Student: The target is a thioredoxin family protein from Archaea, with this sequence: MKDIKIKVVGPQNPCKRCKATKSVVEEAVHQHFTSAQQEHITITHVDVSAPETIEAYGLLDTPAVVINDTIVSEGEIPKTDYIKRKLLEFHE

The starting nanobody is: QVQLVESGGGLVQPGRSLRLSCAASGYDFDFYSHAWYRQAPGKQRELVASILSSGSTNYADSVKGRFTISRDNGKNTVYLQMNSLKPEDTAVYYCNVRFTGYWGQGTQVTVSS

The predicted pose of the binder on its target:
Amino acid sequence: MKDIKIKVVGPQNPCKRCKATKSVVEEAVHQHFTSAQQEHITITHVDVSAPETIEAYGLLDTPAVVINDTIVSEGEIPKTDYIKRKLLEFHE
Amino acid sequence: QVQLVESGGGLVQPGRSLRLSCAASGYDFDFYSHAWYRQAPGKQRELVASILSSGSTNYADSVKGRFTISRDNGKNTVYLQMNSLKPEDTAVYYCNVRFTGYWGQGTQVTVSS
Repeated sequence: MKDIKIKVVGPQNPCKRCKATKSVVEEAVHQHFTSAQQEHITITHVDVSAPETIEAYGLLDTPAVVINDTIVSEGEIPKTDYIKRKLLEFHE
Repeated sequence: QVQLVESGGGLVQPGRSLRLSCAASGYDFDFYSHAWYRQAPGKQRELVASILSSGSTNYADSVKGRFTISRDNGKNTVYLQMNSLKPEDTAVYYCNVRFTGYWGQGTQVTVSS
């Protein structure tokens, strides 16, 4: 399985909405992948205002979710089912 | 700096219990999911139990009903209660922050008569 890198983008000090978004992402990963597949997945918090973030994605509306450099959500806490559907696009 | 320090391992007879602790520091403990892994000599590291930030838990089939993962957010500590220990539970047990590269150094558990 290819590595899947998930970034939850927000302020350097994560707010409640960013923490909720990370929980949604973790639950989606837990529900969608087997334990062995989950070893190929990282979930990190990324500072929206960092120069490398702006260079890569522009100034995102937070919280944002980026999967393997594809912006899949911004400006809202996504639903778990939505993230599960987006993960299907990266399973293969 | 992220630190994970496991404790509570040791040598015990079959059928006995041990409680492992993982003291965590250097990150927002409540924000992360945690797991216990184990590695026996000559085997690959395997997931034993996990506890998500949501509170959801998961267990390997080989330990289900005997082991319980829990956490205390006030102490920034993850626990593994291991009951009815068997010789096949002998391994180094590692604490891990799920979906990250952060691991403890491990604590040895040896179950032998």

Tutor: All structures and binding outcomes here come from computational prediction, not from measurement.

Student: Numbering each chain sequentially, what does S53Y/F99N do to the nanobody?

Tutor: It is predicted to be deleterious. Originally, binder Ser53 in CDR2 hydrogen-bonds to target Ser23, while Phe99 in CDR3 rests against target Glu26, Val29, Gln38, Thr42 and Ile43, where helices meet a strand. Phe99 also pairs backbones with that Ile43. The variant has no reliable pose, but small, polar asparagine probably covers this partly nonpolar patch poorly.

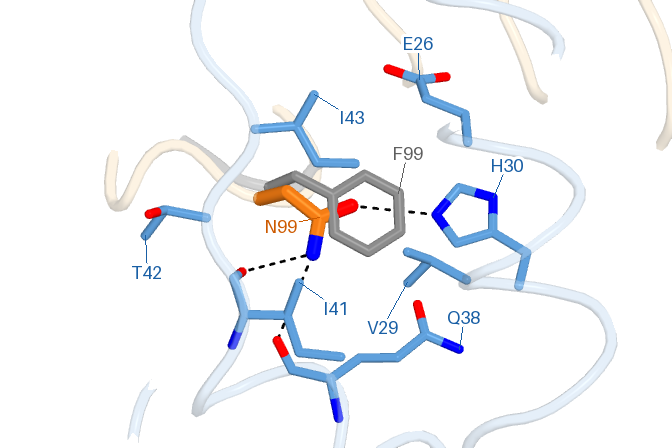
F99N is shown near target Val29 and Ile43, with the old side chain gray, the new one orange and target residues blue. Dashes in these pictures mark polar contacts in a single prediction; the discussion ignores those that don't recur across predictions.

Student: What about L52F/S56G/R98Q?

Tutor: These changes are predicted to be neutral, so the start remains the working design. There, binder Leu52 grazes target Glu26 and Glu27, binder Ser56 has no persistent contact, and binder Arg98 hydrogen-bonds to target Gln38. Glutamine could offer a similar bond, but its placement is too uncertain to tell.

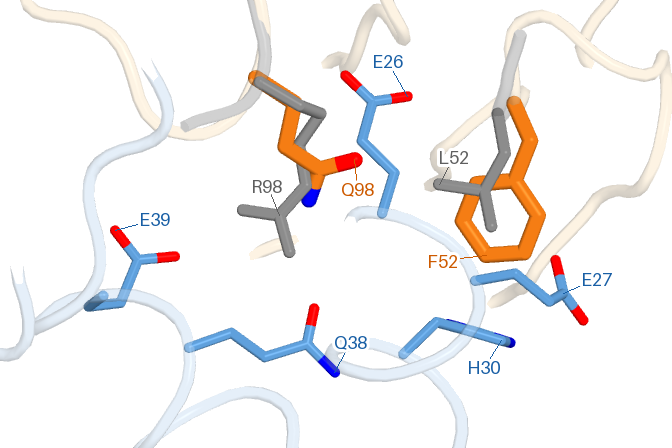
L52F/R98Q is overlaid on the earlier pose, near target Glu26, Glu27 and Gln38.

Student: How does D28Q/F31R/S56R fare?

Tutor: The modelled interaction gets weaker. Of the replaced residues, only Phe31 in CDR1 makes steady contact, lying against target Pro14, Lys19 and Lys22 and bonding to the last through its backbone. Arginine might be repelled by those lysines, though no dependable pose confirms it.

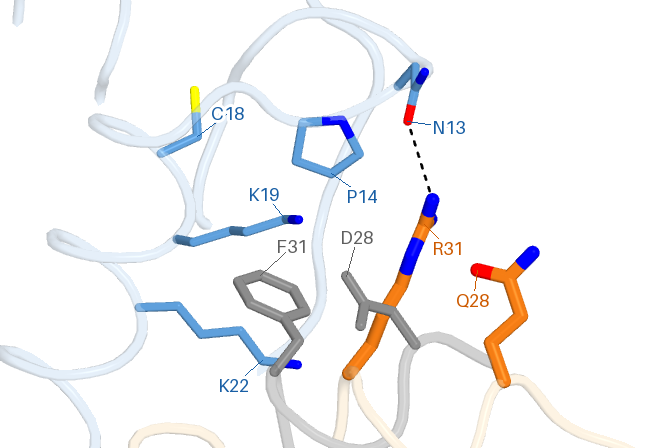
D28Q/F31R appears beside target Pro14, Lys19 and Lys22.

Student: And R98L/F99M in CDR3?

Tutor: That pair is predicted to be deleterious. Leucine's side chain cannot reproduce the hydrogen bond from binder Arg98 to target Gln38, and methionine lacks the flat ring that meets target Val29 and Ile43. Either loss could matter, and the new contacts are unresolved.

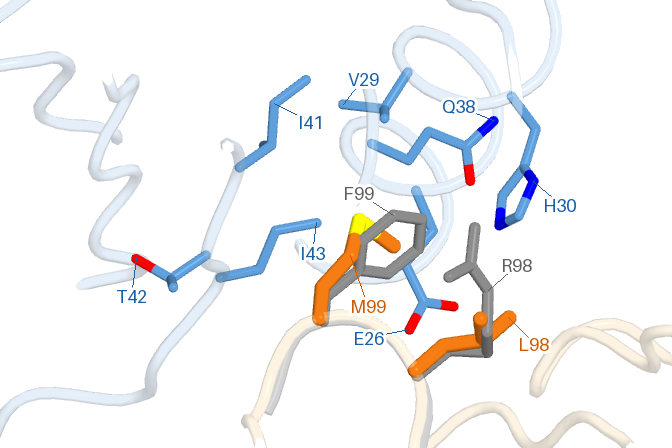
R98L/F99M is drawn with target Val29, Gln38 and Ile43.

Student: What happens with F31V/S33D?

Tutor: It weakens the modelled interaction. Binder Ser33 hydrogen-bonds to target Glu26, so aspartate would probably bring two negative charges together. Valine may also be too short to cover target Pro14 and the nearby lysines. Both are inferences, since this design cannot be placed with confidence.

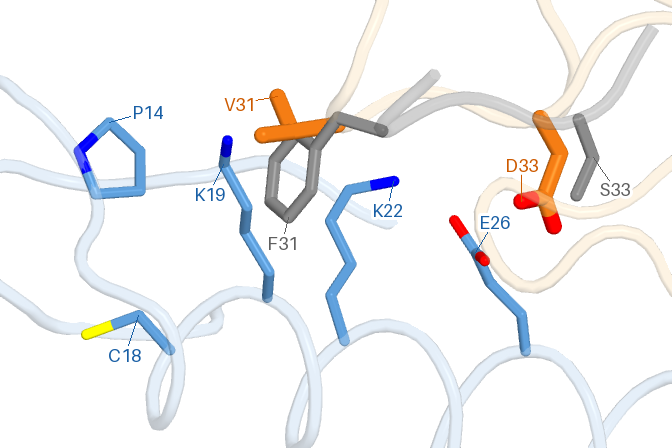
F31V/S33D is shown with target Pro14, Lys22 and Glu26.

Student: What is the prediction for S56R/N58D/F99L?

Tutor: Deleterious, so the working design is still the start. Its Asn58 leans on target His30, and its Phe99 spans the patch around target Val29. Leucine is nonpolar but offers less surface than the ring. With no trustworthy pose, I cannot separate that from the two added charges.

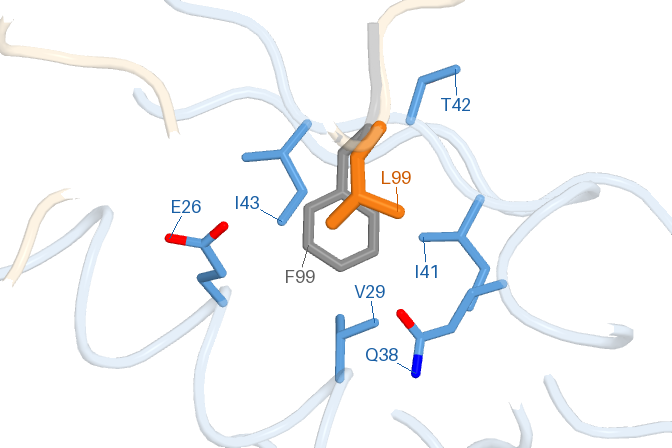
F99L appears among target Glu26, Val29 and Ile43.

Student: How about S33A/F99W?

Tutor: The modelled interaction gets much stronger, and this becomes the working design. Binder Trp99 keeps phenylalanine's contacts, including the backbone pairing, and also reaches target Ile41. Binder Ala33 lacks serine's hydroxyl but bonds to target Glu26 through its backbone, as binder Ser53 now does too. Binder Tyr32 loses its contact with target Lys22. A larger ring and a smaller side chain plausibly improve the fit around the helix, but neither change is isolated.

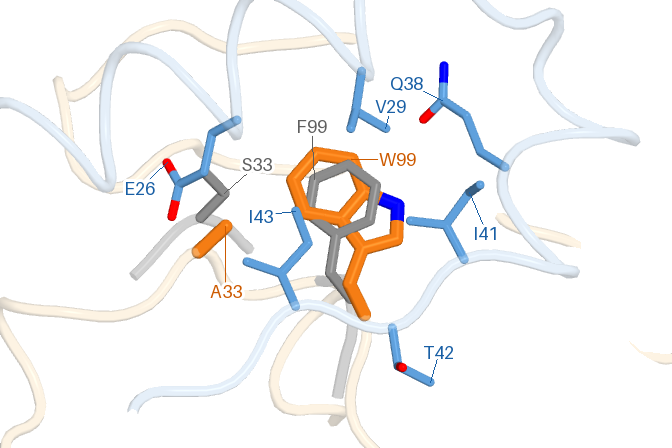
S33A/F99W is shown against target Glu26, Val29, Ile41 and Ile43.

Student: What does D28A/R98Y do from there?

Tutor: It is predicted to be deleterious. In the working design, Arg98 both hydrogen-bonds to target Gln38 and forms a salt bridge with target Glu39. Tyrosine keeps only the hydrogen bond, and the binder's framework Tyr37 also lets go of Glu39. Binder Ala28 loses aspartate's faint contacts, while Trp99 trades target Ile41 for His30 and a bond to Gln38. Releasing target Glu39 seems the likeliest cost.

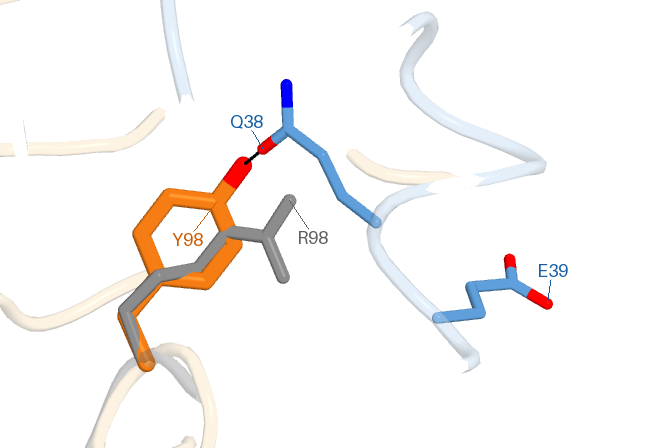
R98Y is drawn beside target Gln38 and Glu39.

Student: And A33Y/W99H?

Tutor: The modelled interaction becomes far weaker. Binder Ala33 sits close enough to target Glu26 for a backbone bond, so tyrosine may not fit. Histidine is also smaller and more polar than the tryptophan covering target Val29. No reliable pose emerges to check either idea.

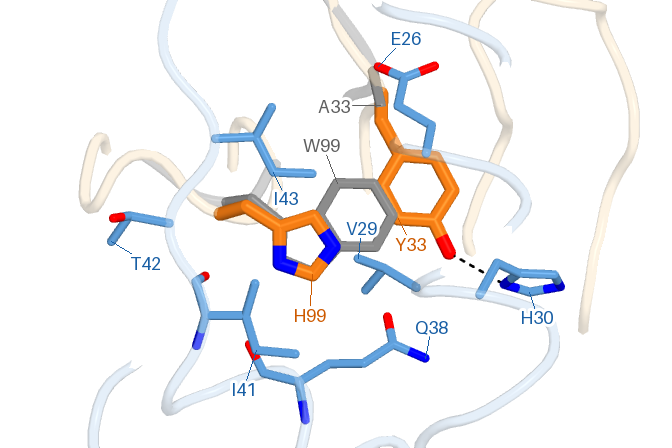
A33Y/W99H appears with target Glu26, Val29 and Ile43.

Student: What comes of F31L/N58S?

Tutor: It is predicted to be beneficial, and both changes carry forward. Binder Leu31 retains phenylalanine's contacts with target Pro14, Lys19, Lys22 and His45, along with the backbone bond, so a ring seems unnecessary there. Binder Ser58 only brushes target His30, where asparagine rested, and binder Tyr32 regains target Lys22. That recovery may help, but the contacts do not clearly explain the gain.

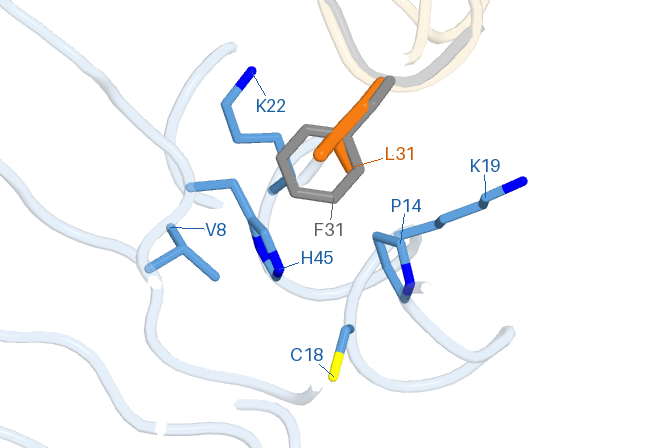
F31L is shown among target Pro14, Lys19, Lys22 and His45.

Student: How does Y32D/A33Q/R98K compare?

Tutor: It is predicted to be strongly deleterious. Binder Tyr32 lies along target Lys22 and hydrogen-bonds to the backbone of target His45, a reach aspartate probably cannot match. Glutamine may crowd target Glu26, and lysine keeps arginine's charge with fewer hydrogen-bonding options. The variant's own arrangement is uncertain.

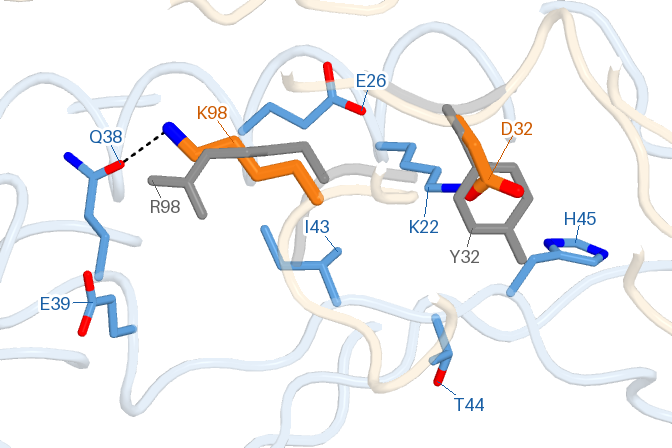
Y32D/R98K is drawn with target Lys22, Gln38, Glu39 and His45.

Student: What about L52K/R98I?

Tutor: The modelled interaction weakens sharply. Isoleucine cannot supply arginine's bonds to target Gln38 and Glu39. Binder Leu52 skims target Glu26, Glu27 and His30, so lysine might seem a good electrostatic match, but any benefit fails to rescue this design, which has no convincing pose.

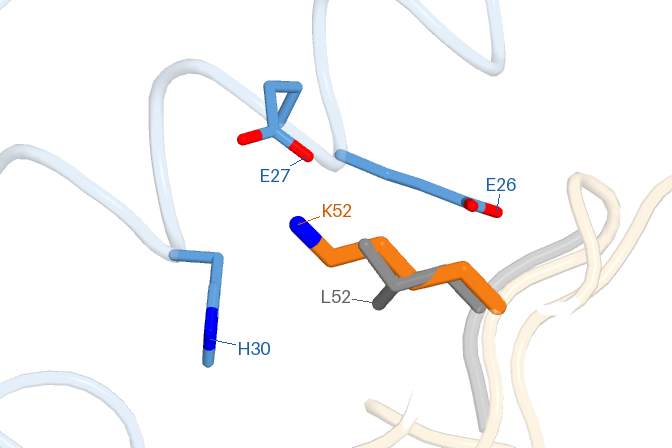
L52K is overlaid on the earlier pose, beside target Glu26, Glu27 and His30.

Student: And D28I/H34M/S56T?

Tutor: The modelled interaction gets stronger, making this the working design. Binder Ile28 settles against target Pro14, which aspartate only grazed, a sensible nonpolar pairing. Binder Thr56 gains light contact with target Glu27 and His30, while binder position 34 has no steady contact before or after. Elsewhere, binder Tyr32 picks up target Thr44, and binder Trp99 bonds to target Gln38. Isoleucine offers the most direct explanation, though the credit belongs to the set.

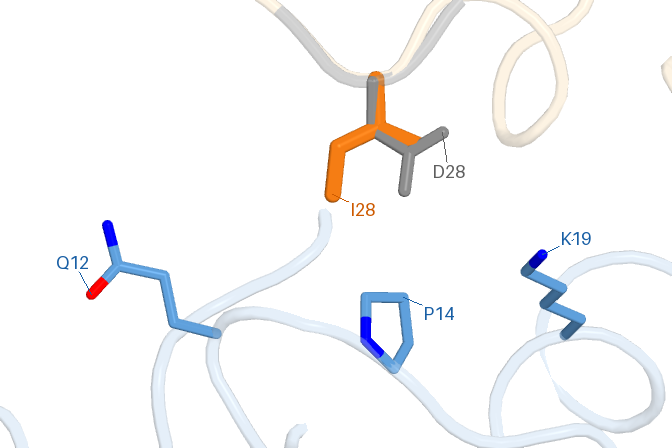
D28I appears near target Gln12, Pro14 and Lys19.

Student: What does Y32W/R98K do?

Tutor: It is predicted to be highly deleterious. Binder Trp32 hardly reaches target Lys22 and Glu26, giving up tyrosine's hold on target Thr44 and His45. Binder Lys98 merely brushes target Gln38 and makes no salt bridge. The binder also loses Ala33's backbone bond and Tyr37's packing, while new contacts from its Leu52 and Ser53 apparently cannot compensate. Keeping an aromatic ring and a positive charge seems insufficient when their shapes differ.

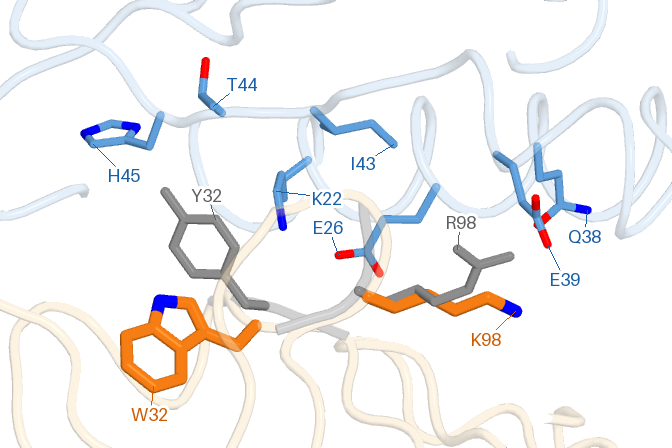
Y32W/R98K is shown with target Lys22, Gln38, Glu39 and Thr44.

Student: How does S53N/S58V/W99Y turn out?

Tutor: The modelled interaction gets weaker. Binder Tyr99 keeps most of tryptophan's contacts but no longer rests on target Glu26. Binder Asn53 retains the backbone bond to that glutamate, but its side chain bonds to target Ser23 instead. Binder Val58 sits more firmly on target His30 than serine does, so the looser hold on target Glu26 is the more plausible cause.

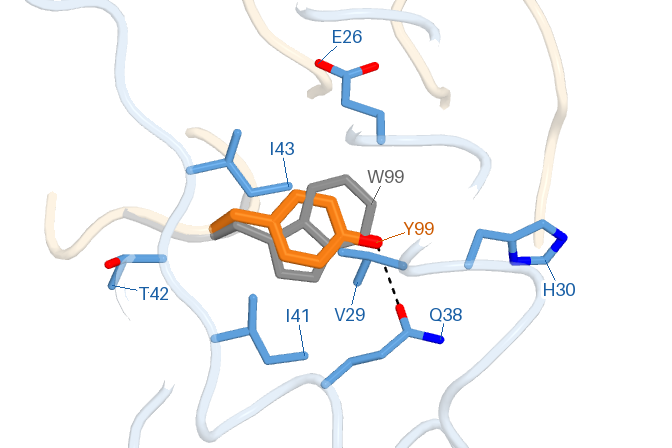
W99Y is drawn among target Glu26, Val29, Gln38 and Ile43.

Student: What about L52N/S53H in CDR2?

Tutor: A strongly deleterious effect is predicted. In the working design, Leu52 now lies against target Glu27 and His30, and binder Ser53 grips target Glu26 through both backbone and side chain. Asparagine offers less nonpolar surface, and histidine may be too bulky for serine's place, though the new contacts cannot be assigned.

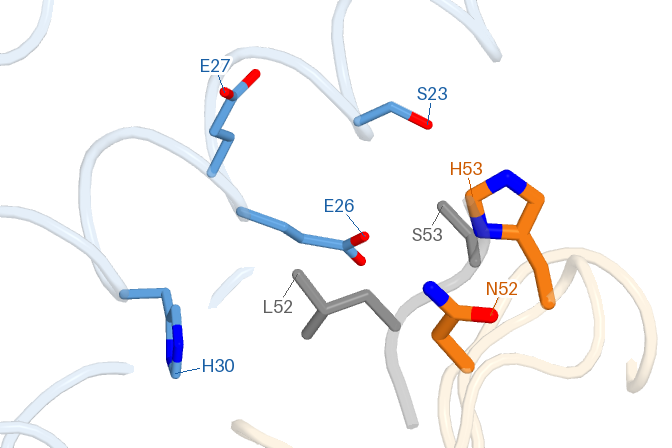
L52N/S53H appears beside target Ser23, Glu26, Glu27 and His30.

Student: And L31Y/W99F?

Tutor: It is predicted to be neutral, and the working design stays. Binder Tyr31 keeps leucine's contacts and adds a hydrogen bond to target His45. Binder Phe99 keeps the backbone pairing and gains target Ile41, but loses target Glu26 and Gln38. Meanwhile, binder Leu52 gains that Glu26, and binder Tyr32 loses target Thr44 and His45. The gains and losses may roughly cancel.

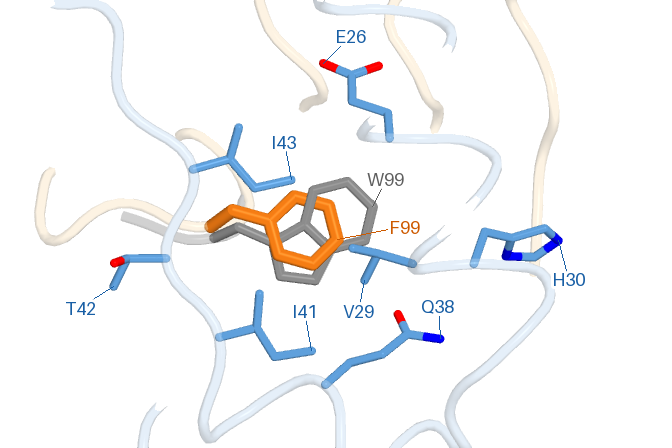
W99F is shown with target Glu26, Val29, Gln38 and Ile41.

Student: Which design is best overall?

Tutor: The one carrying D28I/F31L/S33A/H34M/S56T/N58S/F99W. Its modelled interaction is much stronger than the start's, and its interface is predicted with confidence. Its sequence is: QVQLVESGGGLVQPGRSLRLSCAASGYIFDLYAMAWYRQAPGKQRELVASILSSGTTSYADSVKGRFTISRDNGKNTVYLQMNSLKPEDTAVYYCNVRWTGYWGQGTQVTVSS

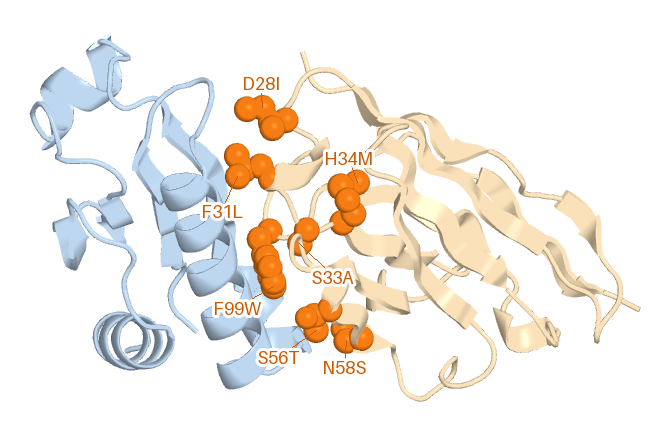
The whole final complex shows the target in pale blue and the binder in pale orange, with side chains that differ from the start as orange spheres.

Student: So what does this target want from a binder?

Tutor: Because the changes come in groups, preferences at single positions are inferences. In CDR3, the predictions favor a large, mostly nonpolar aromatic at 99, tryptophan or perhaps phenylalanine, covering target Val29 and pairing backbones with target Ile43. They favor arginine at 98 for target Gln38 and Glu39, supported by binder Tyr37.

In CDR1, they favor isoleucine at 28 and leucine or an aromatic at 31 against target Pro14, tyrosine at 32 reaching target Lys22 and His45, and a small residue at 33. Binder Asp30, never varied, adds a salt bridge to target Lys19. In CDR2, they favor a nonpolar side chain at 52 and serine at 53, which joins binder Ala33 in holding target Glu26.

They argue against smaller or more polar side chains at 99, bulk or negative charge at 33, larger residues at 53, and arginine or valine at 31. They also disfavor replacing binder Tyr32 and Arg98, even with residues that look chemically similar.